# Mutating an antibody Fv against an Spx/MgsR regulator

The surface examined here was a patch of helices and adjoining loops, mixing charged, polar and hydrophobic side chains, on an Spx/MgsR family transcriptional regulator from Gammaproteobacteria. All structures were predicted, and all changes in binding were computed from them rather than measured.

Target: MTITLYGISNCDTVRKARRWLDDEGIDYRFHDFRQDGLEEALVKKWLSSQDWDKVINRRSTSWKALSVQERESMDAQKAAAAALASPTLIKRPVLESEGVLAFGFSESRYAALLK

Starting Fv: VH: QVQLVQSGAEVKKPGASVKVSCKASGYTFSDYDISWVRQAPGQGLEWMGVITDVGRTNYAQKLQGRVTMTTDTSTSTAYMELRSLRSDDTAVYYCARIINNYMDVWGQGTTVTVSS VL: DIQMTQSPSSLSASVGDRVTITCRASEDIEKYLSWYQQKPGKAPKLLIYAADLLQTGVPSRFSGSGSGTDFTLTISSLQPEDFATYYCQQGYDITTFGQGTKLEIK

Here is the predicted structure of the unmutated complex.
């Protein structure tokens, strides 16, 4: 089972998730959006399986910097375009494994998903 | 060492404009957002706005139409311009680097005095 | 906008005292709360982020707690260099600061 954690390395929730995974002895691959890039196909895949408001971080400065019209008319296609232009819009970290896709970090949620 | 160094103090008349610079060093400038915060004499901190790592802006509602924030990635410098100055714009103006919705590194401040 | 109300607005204390400053948000901000220290003539300095995490280089006598609407900054044993003004800030929505708490020598 290959576990991939996506995010940006200096993000607080990403650091918390990585520390938790390390402490639990769980092997994973880290994919940094800035260093390793962000592919359109990947973002569209996430948005096909999740409502856009579960993928997009509306607490981010990047969200707050969108216009009122951009925020009010948001949908999956626009969310993909926005996230590709500003990867910090994506709720971080993204946990992906066989049958698992989760946005954001919670110790209890990760324990339930990864056992 | 992460630093934000701001331009020097300014004295302006009402109706003029001021542009404050904020030069970053010790980190990858284009990886972080920059916020601007001001503090009138004897008063608390007032958020002015943010410019994101991709150049989008979000301004405090009371400053809409009077403020412009920009960056120059080639010089690692952020700028804040405030137009149509009034006496109640007299304040110390700070730039700050944002990480995860909080301001981890601050510039030294730029005093702007608006007097007739 | 989310209003941030600090209590008290000023307080006098002696070196060695345990000091508690509170910050109340007008709506649930989860843990999107930070604390700053400002000395006269200086820029603010980040102390606590994410409500309860200590910034690098900040002495361990500083601690934060809270979630939702009620937050606390505690200084466990006050030192001479801790006399300053303290601000809370929410980052949940459009950034707002509390009005400040001035901590003075008794």

HC and LC mark the antibody's heavy and light chains; residues without either label belong to the target. Numbering is sequential along each chain.

## 1. HC Arg56Lys/LC Tyr32Lys/LC Asp93Gly

The first mutant altered CDR-H2, CDR-L1 and CDR-L3 of the starting Fv, which had no reliable placement on the target and thus no assignable contacts. It scored below the start, which remained the current lead. Its own placement was also uncertain, so contacts could not explain the loss.

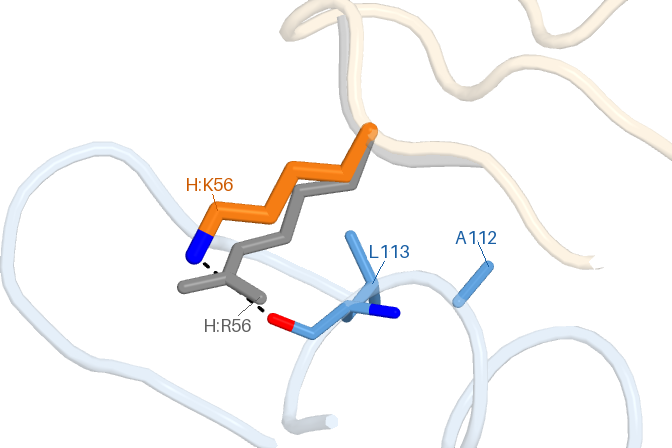
HC Arg56Lys near Ala112 and Leu113, with the old binder laid onto the new pose (old side chain gray, new orange, target residues blue). These views use one predicted model apiece and draw its polar contacts as dashes; only those that persist from model to model count as bonds in the text.

## 2. HC Asp31Glu

This mutation lengthened an acidic CDR-H1 side chain whose contacts were unknown. Computed binding went up, and the mutant became the current lead. The Fv now adopted a credible pose, with HC Glu31 lying against Arg34 and forming a backbone hydrogen bond to it. The extra methylene may have helped it reach the arginine.

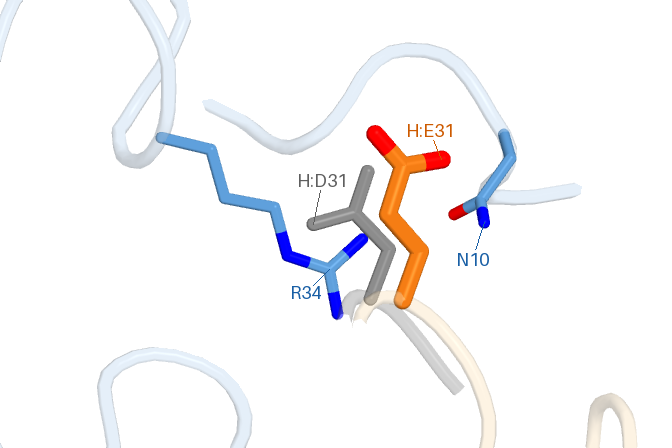
HC Asp31Glu with target Asn10 and Arg34.

## 3. HC Asp53Gly

HC Asp53 in CDR-H2 formed a salt bridge with Arg34. Replacing it with glycine brought a large predicted loss, and the Fv could no longer be placed reliably. Glycine probably left too little to engage this patch and may also have loosened the loop.

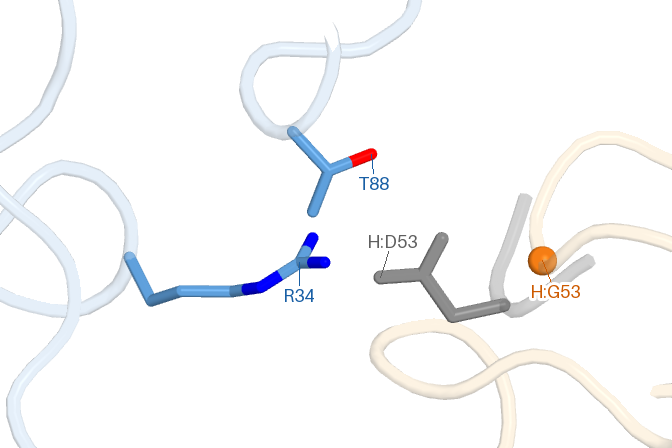
HC Asp53Gly with target Arg34 and Thr88.

## 4. HC Thr57Gly

Glycine next replaced HC Thr57, a CDR-H2 residue that only grazed Ala65. The mutant scored far below the current lead and lacked a dependable pose. So slight a contact did not explain the drop; the branched threonine may instead have supported the loop's shape.

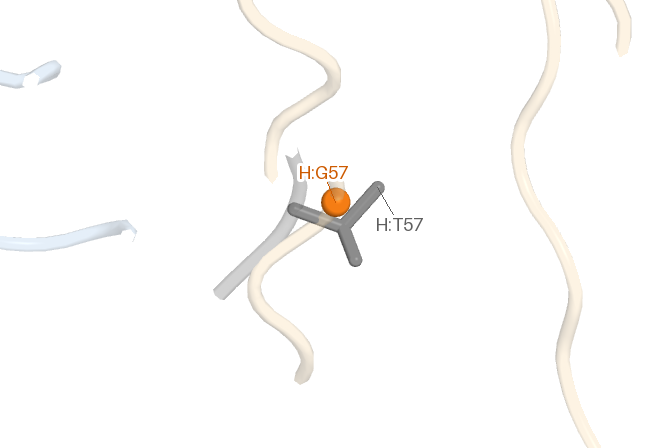
HC Thr57Gly, with no target residue close enough to be drawn.

## 5. HC Glu31Leu/HC Tyr32Arg/LC Tyr92Phe

In CDR-H1, HC Glu31 engaged Arg34 and HC Tyr32 hydrogen-bonded to Asn10, while LC Tyr92 in CDR-L3 held Arg59 through packing and a backbone hydrogen bond. With all three replaced, computed binding went down sharply and the pose became uncertain. A more positive CDR-H1 may have been unwelcome near Arg34, although no single mutation could be blamed.

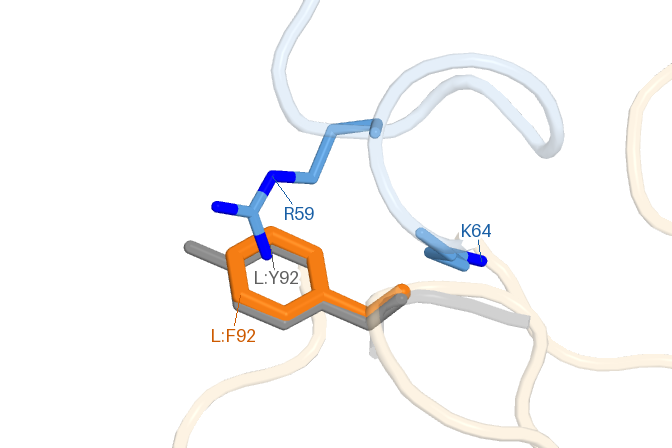
LC Tyr92Phe near Arg59 and Lys64, with the mutant laid onto the earlier design's pose.

## 6. LC Gly91Ser

Serine replaced LC Gly91, a CDR-L3 residue whose backbone hydrogen-bonded to Lys64. The result was a predicted gain, and the mutation was kept. LC Ser91 made the same bond, so contacts did not account for the improvement. Serine may have steadied the loop by restricting its backbone.

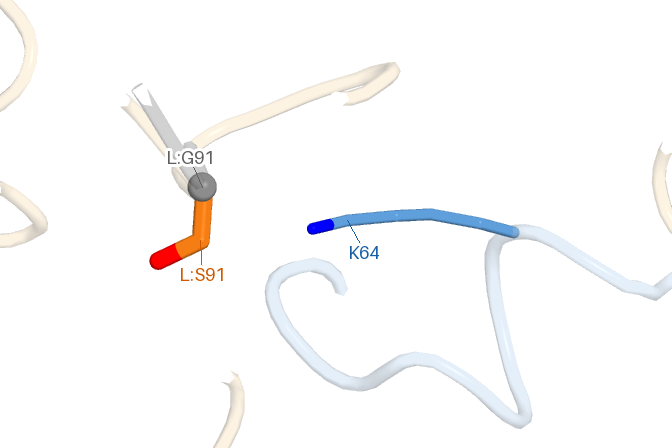
LC Gly91Ser with target Lys64.

## 7. HC Asp53Tyr/HC Val54Ile/HC Arg56Trp

These mutations all fell in CDR-H2. HC Asp53 paired with Arg34, HC Val54 brushed Ala85 and Ser86, and HC Arg56 lay against Leu66 while forming a salt bridge with Glu70. The mutant scored above the current lead and replaced it.

HC Trp56 spread across Ser62, Ala65, Leu66, Ala85, Ser86 and Leu89. HC Tyr53 rested against Arg34 and Thr88, and HC Ile54 against Ser86. Elsewhere, HC Thr52 met Thr61 and HC Asn100 hydrogen-bonded to Asp12. Burying this patch of small and hydrophobic residues probably outweighed the lost salt bridges, though the mutations were not tested separately.

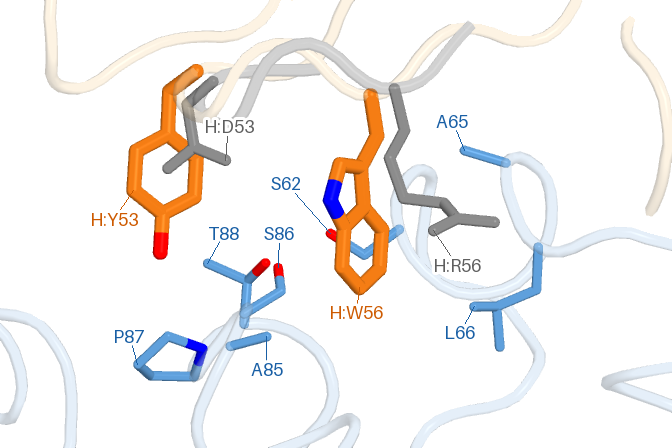
HC Arg56Trp and HC Asp53Tyr with target Ser62, Ala65, Leu66, Ala85, Ser86, Pro87 and Thr88.

## 8. HC Tyr32Arg/HC Tyr102Phe/LC Ile94Thr

Before mutation, HC Tyr32 hydrogen-bonded to Asn10, HC Tyr102 in CDR-H3 did so to Asp12, and LC Ile94 in CDR-L3 skimmed Lys64. Computed binding went down.

HC Arg32 bonded to the backbone of Asn10, and HC Glu31 also gained a bond to that residue. However, HC Phe102 made no lasting contact, HC Tyr53 left Arg34, and LC Asp93 lost its backbone bond to Lys64. Removing the hydroxyl that had reached Asp12 was one plausible contributor.

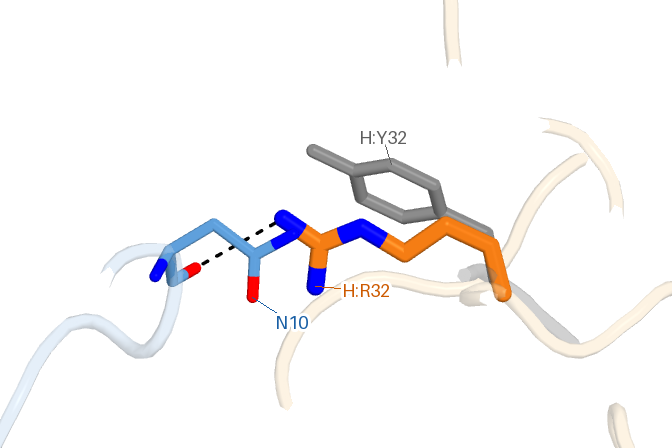
HC Tyr32Arg with target Asn10.

## 9. HC Ile99Phe/LC Ser91Ile/LC Asp93Phe

Larger hydrophobic residues replaced HC Ile99, which lightly touched Asn10 from CDR-H3, and LC Ser91 and LC Asp93, whose backbones bonded to Lys64. A large predicted loss followed, with no trustworthy pose. The added bulk may have distorted the loops, including the stretch that held Lys64.

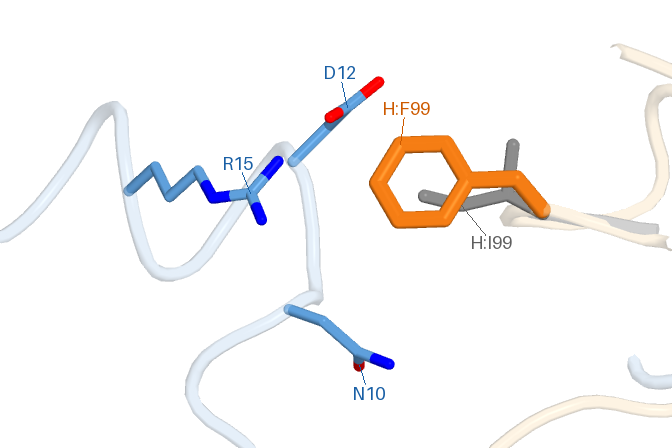
HC Ile99Phe near Asn10, Asp12 and Arg15, with the mutant laid onto the earlier design's pose.

## 10. LC Leu53Thr/LC Tyr92Trp/LC Ile94Asp/LC Thr95Pro

LC Leu53 in CDR-L2 grazed Lys16. In CDR-L3, LC Tyr92 held Arg59, LC Ile94 skimmed Lys64, and LC Thr95 had no stable partner. Computed binding went up with the four mutations, and all were carried forward.

LC Trp92 preserved the packing and backbone bond to Arg59, while the other three positions stayed peripheral. Framework residue LC Tyr49 now packed against Asp12 and hydrogen-bonded to it, HC Asn100 shifted from Asp12 to Cys11, and HC Tyr53 left Arg34. A broader ring against the arginine, a loop stiffened by proline, or both may have helped.

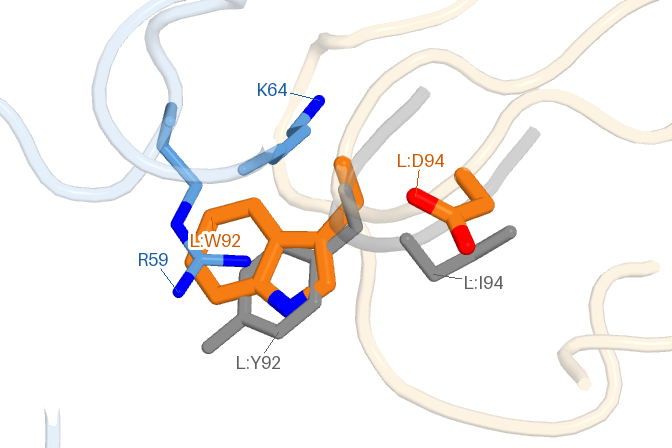
LC Tyr92Trp and LC Ile94Asp with target Arg59 and Lys64.

## 11. HC Asn58Gly/HC Ile99Ser/LC Tyr32Asp/LC Tyr49Trp

Each replaced residue lay against the target: HC Asn58 at Lys64 and Ala65, HC Ile99 at Asn10, LC Tyr32 at Arg59, and LC Tyr49 at Asp12. The mutant scored far below the current lead.

LC Asp32 and LC Glu30 formed salt bridges with Arg59, but LC Trp92 lost its backbone bond there. HC Gly58 and HC Ser99 kept only glancing contacts, and LC Trp49 met Asp12 without a hydrogen bond, although HC Asn100 regained one. The new charge pairs apparently could not offset poorer packing and a more flexible CDR-H2.

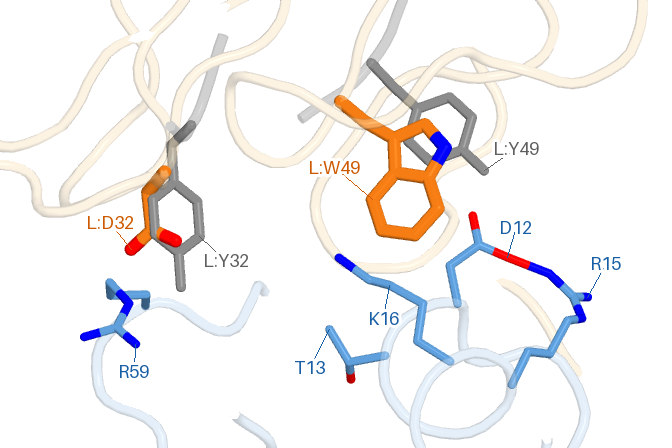
LC Tyr49Trp and LC Tyr32Asp with target Asp12, Thr13, Arg15, Lys16 and Arg59.

## 12. HC Glu31Tyr/HC Asn58Arg/HC Asn100His/LC Ser91Lys

HC Glu31 by now had a salt bridge with Arg34, HC Asn100 touched Cys11, and HC Asn58 and LC Ser91 both engaged Lys64. Mutating them sent computed binding steeply down and left the pose unresolved. Placing positive charges beside Lys64 while removing the acidic partner of Arg34 was a likely cause.

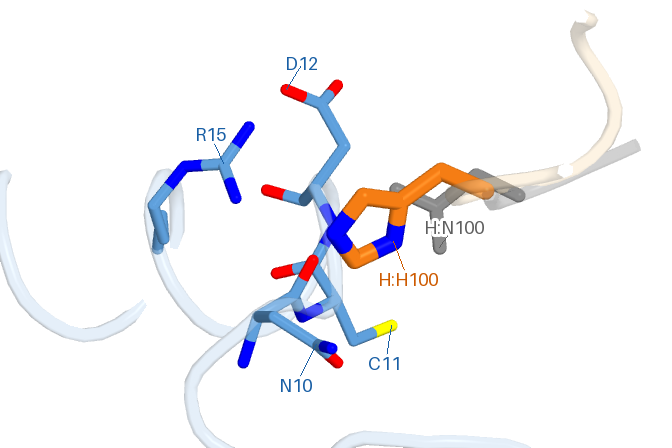
HC Asn100His near Asn10, Cys11, Asp12 and Arg15, with the mutant laid onto the earlier design's pose.

## 13. HC Thr52Ile/HC Ile98Val/HC Ile99Ser

HC Thr52 in CDR-H2 and HC Ile98 in CDR-H3 both rested on Thr61, and HC Ile99 on Asn10. Together the mutations gave a predicted gain, and this mutant became the current lead.

HC Ile52 covered Thr61, Ser62 and Ala65, while HC Tyr53 gained hydrogen bonds to Ser86 and Thr88. HC Val98 scarcely reached Thr61, HC Ser99 had no persistent contact, and HC Tyr32 stopped packing against Asn10. A closer fit of CDR-H2 seemed to outweigh the reduced contact from CDR-H3.

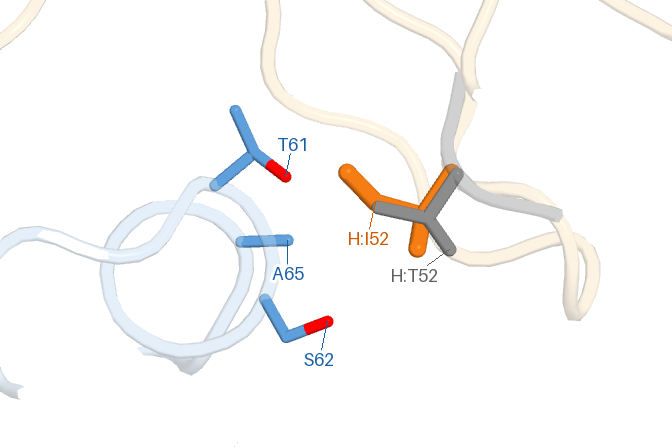
HC Thr52Ile with target Thr61, Ser62 and Ala65.

## 14. LC Trp92Glu

Glutamate replaced LC Trp92, which lay against Arg59 and bonded to it through the backbone. The mutant scored below the current lead. LC Glu92 still packed against Arg59 and, along with LC Glu30, formed a salt bridge to it, but the backbone bond and the LC Asp93 salt bridge disappeared. An aromatic ring probably suited this position better than a charge competing with neighboring acids.

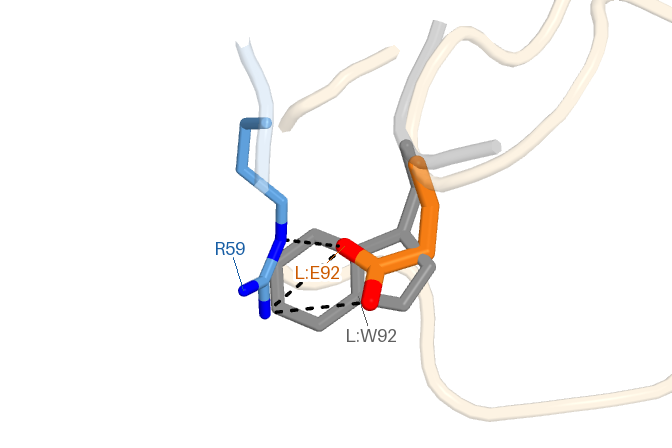
LC Trp92Glu with target Arg59.

## 15. HC Glu31Asp/HC Ile54Leu/LC Asp94Glu

These conservative mutations affected HC Glu31 at Arg34, HC Ile54 at Ser86, and LC Asp94 at the edge of Lys64. The predicted loss was large, and no reliable pose remained. Shortening HC Glu31 reversed the mutation kept in mutant 2, making it a plausible cause, although the other two could have contributed.

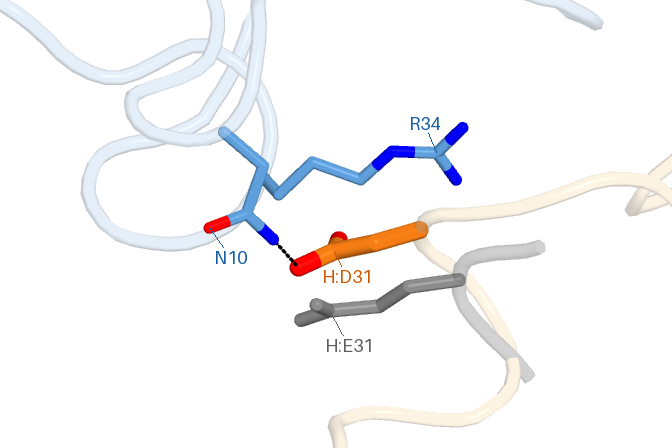
HC Glu31Asp with target Asn10 and Arg34.

## The final design and the target's preferences

Mutant 13 was the best design, scoring far above the start with a confidently predicted interface. It carried HC Asp31Glu/Thr52Ile/Asp53Tyr/Val54Ile/Arg56Trp/Ile98Val/Ile99Ser and LC Leu53Thr/Gly91Ser/Tyr92Trp/Ile94Asp/Thr95Pro.

Final Fv: VH: QVQLVQSGAEVKKPGASVKVSCKASGYTFSEYDISWVRQAPGQGLEWMGVIIYIGWTNYAQKLQGRVTMTTDTSTSTAYMELRSLRSDDTAVYYCARVSNNYMDVWGQGTTVTVSS VL: DIQMTQSPSSLSASVGDRVTITCRASEDIEKYLSWYQQKPGKAPKLLIYAADTLQTGVPSRFSGSGSGTDFTLTISSLQPEDFATYYCQQSWDDPTFGQGTKLEIK

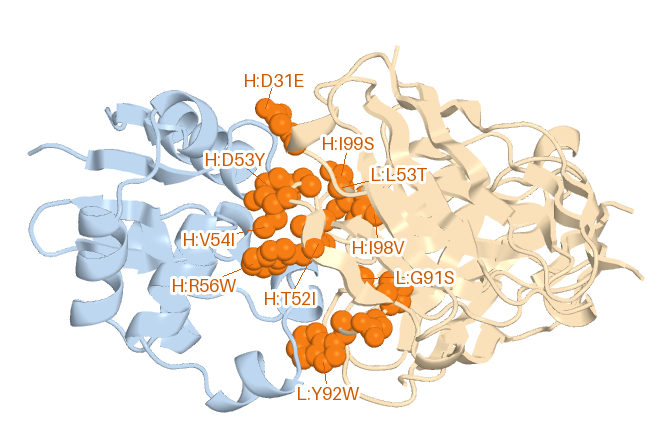
The final complex, with the target pale blue, the binder pale orange and side chains that differ from the start as orange spheres.

The predictions favored aromatic and branched hydrophobic side chains in CDR-H2: HC Trp56 over the patch around Leu66 and Leu89, HC Ile52 against Thr61, HC Ile54 against Ser86, and HC Tyr53 bonding to Ser86 and Thr88. Around this core they favored polar partners, with glutamate rather than aspartate at HC 31 for Arg34. Hydrogen bonds ran from HC Tyr32 to Asn10, HC Asp33 to Thr61, LC Tyr49 to Asp12, and HC Asn58 and HC Asn101 to the backbones of Lys64 and Arg59, respectively.

On the light chain, the preferred arrangement set aromatic LC Tyr32 and LC Trp92 against Arg59, with LC Asp93 supplying a salt bridge, while the backbones of LC Asp93 and the small LC Ser91 held Lys64. The predictions disfavored glycine at HC 53 or HC 57 and trading the ring at LC 92 for an acid. Less directly, combined mutations argued against positive charge near Arg34 or Lys64 and against bulky residues at LC 91 and LC 93.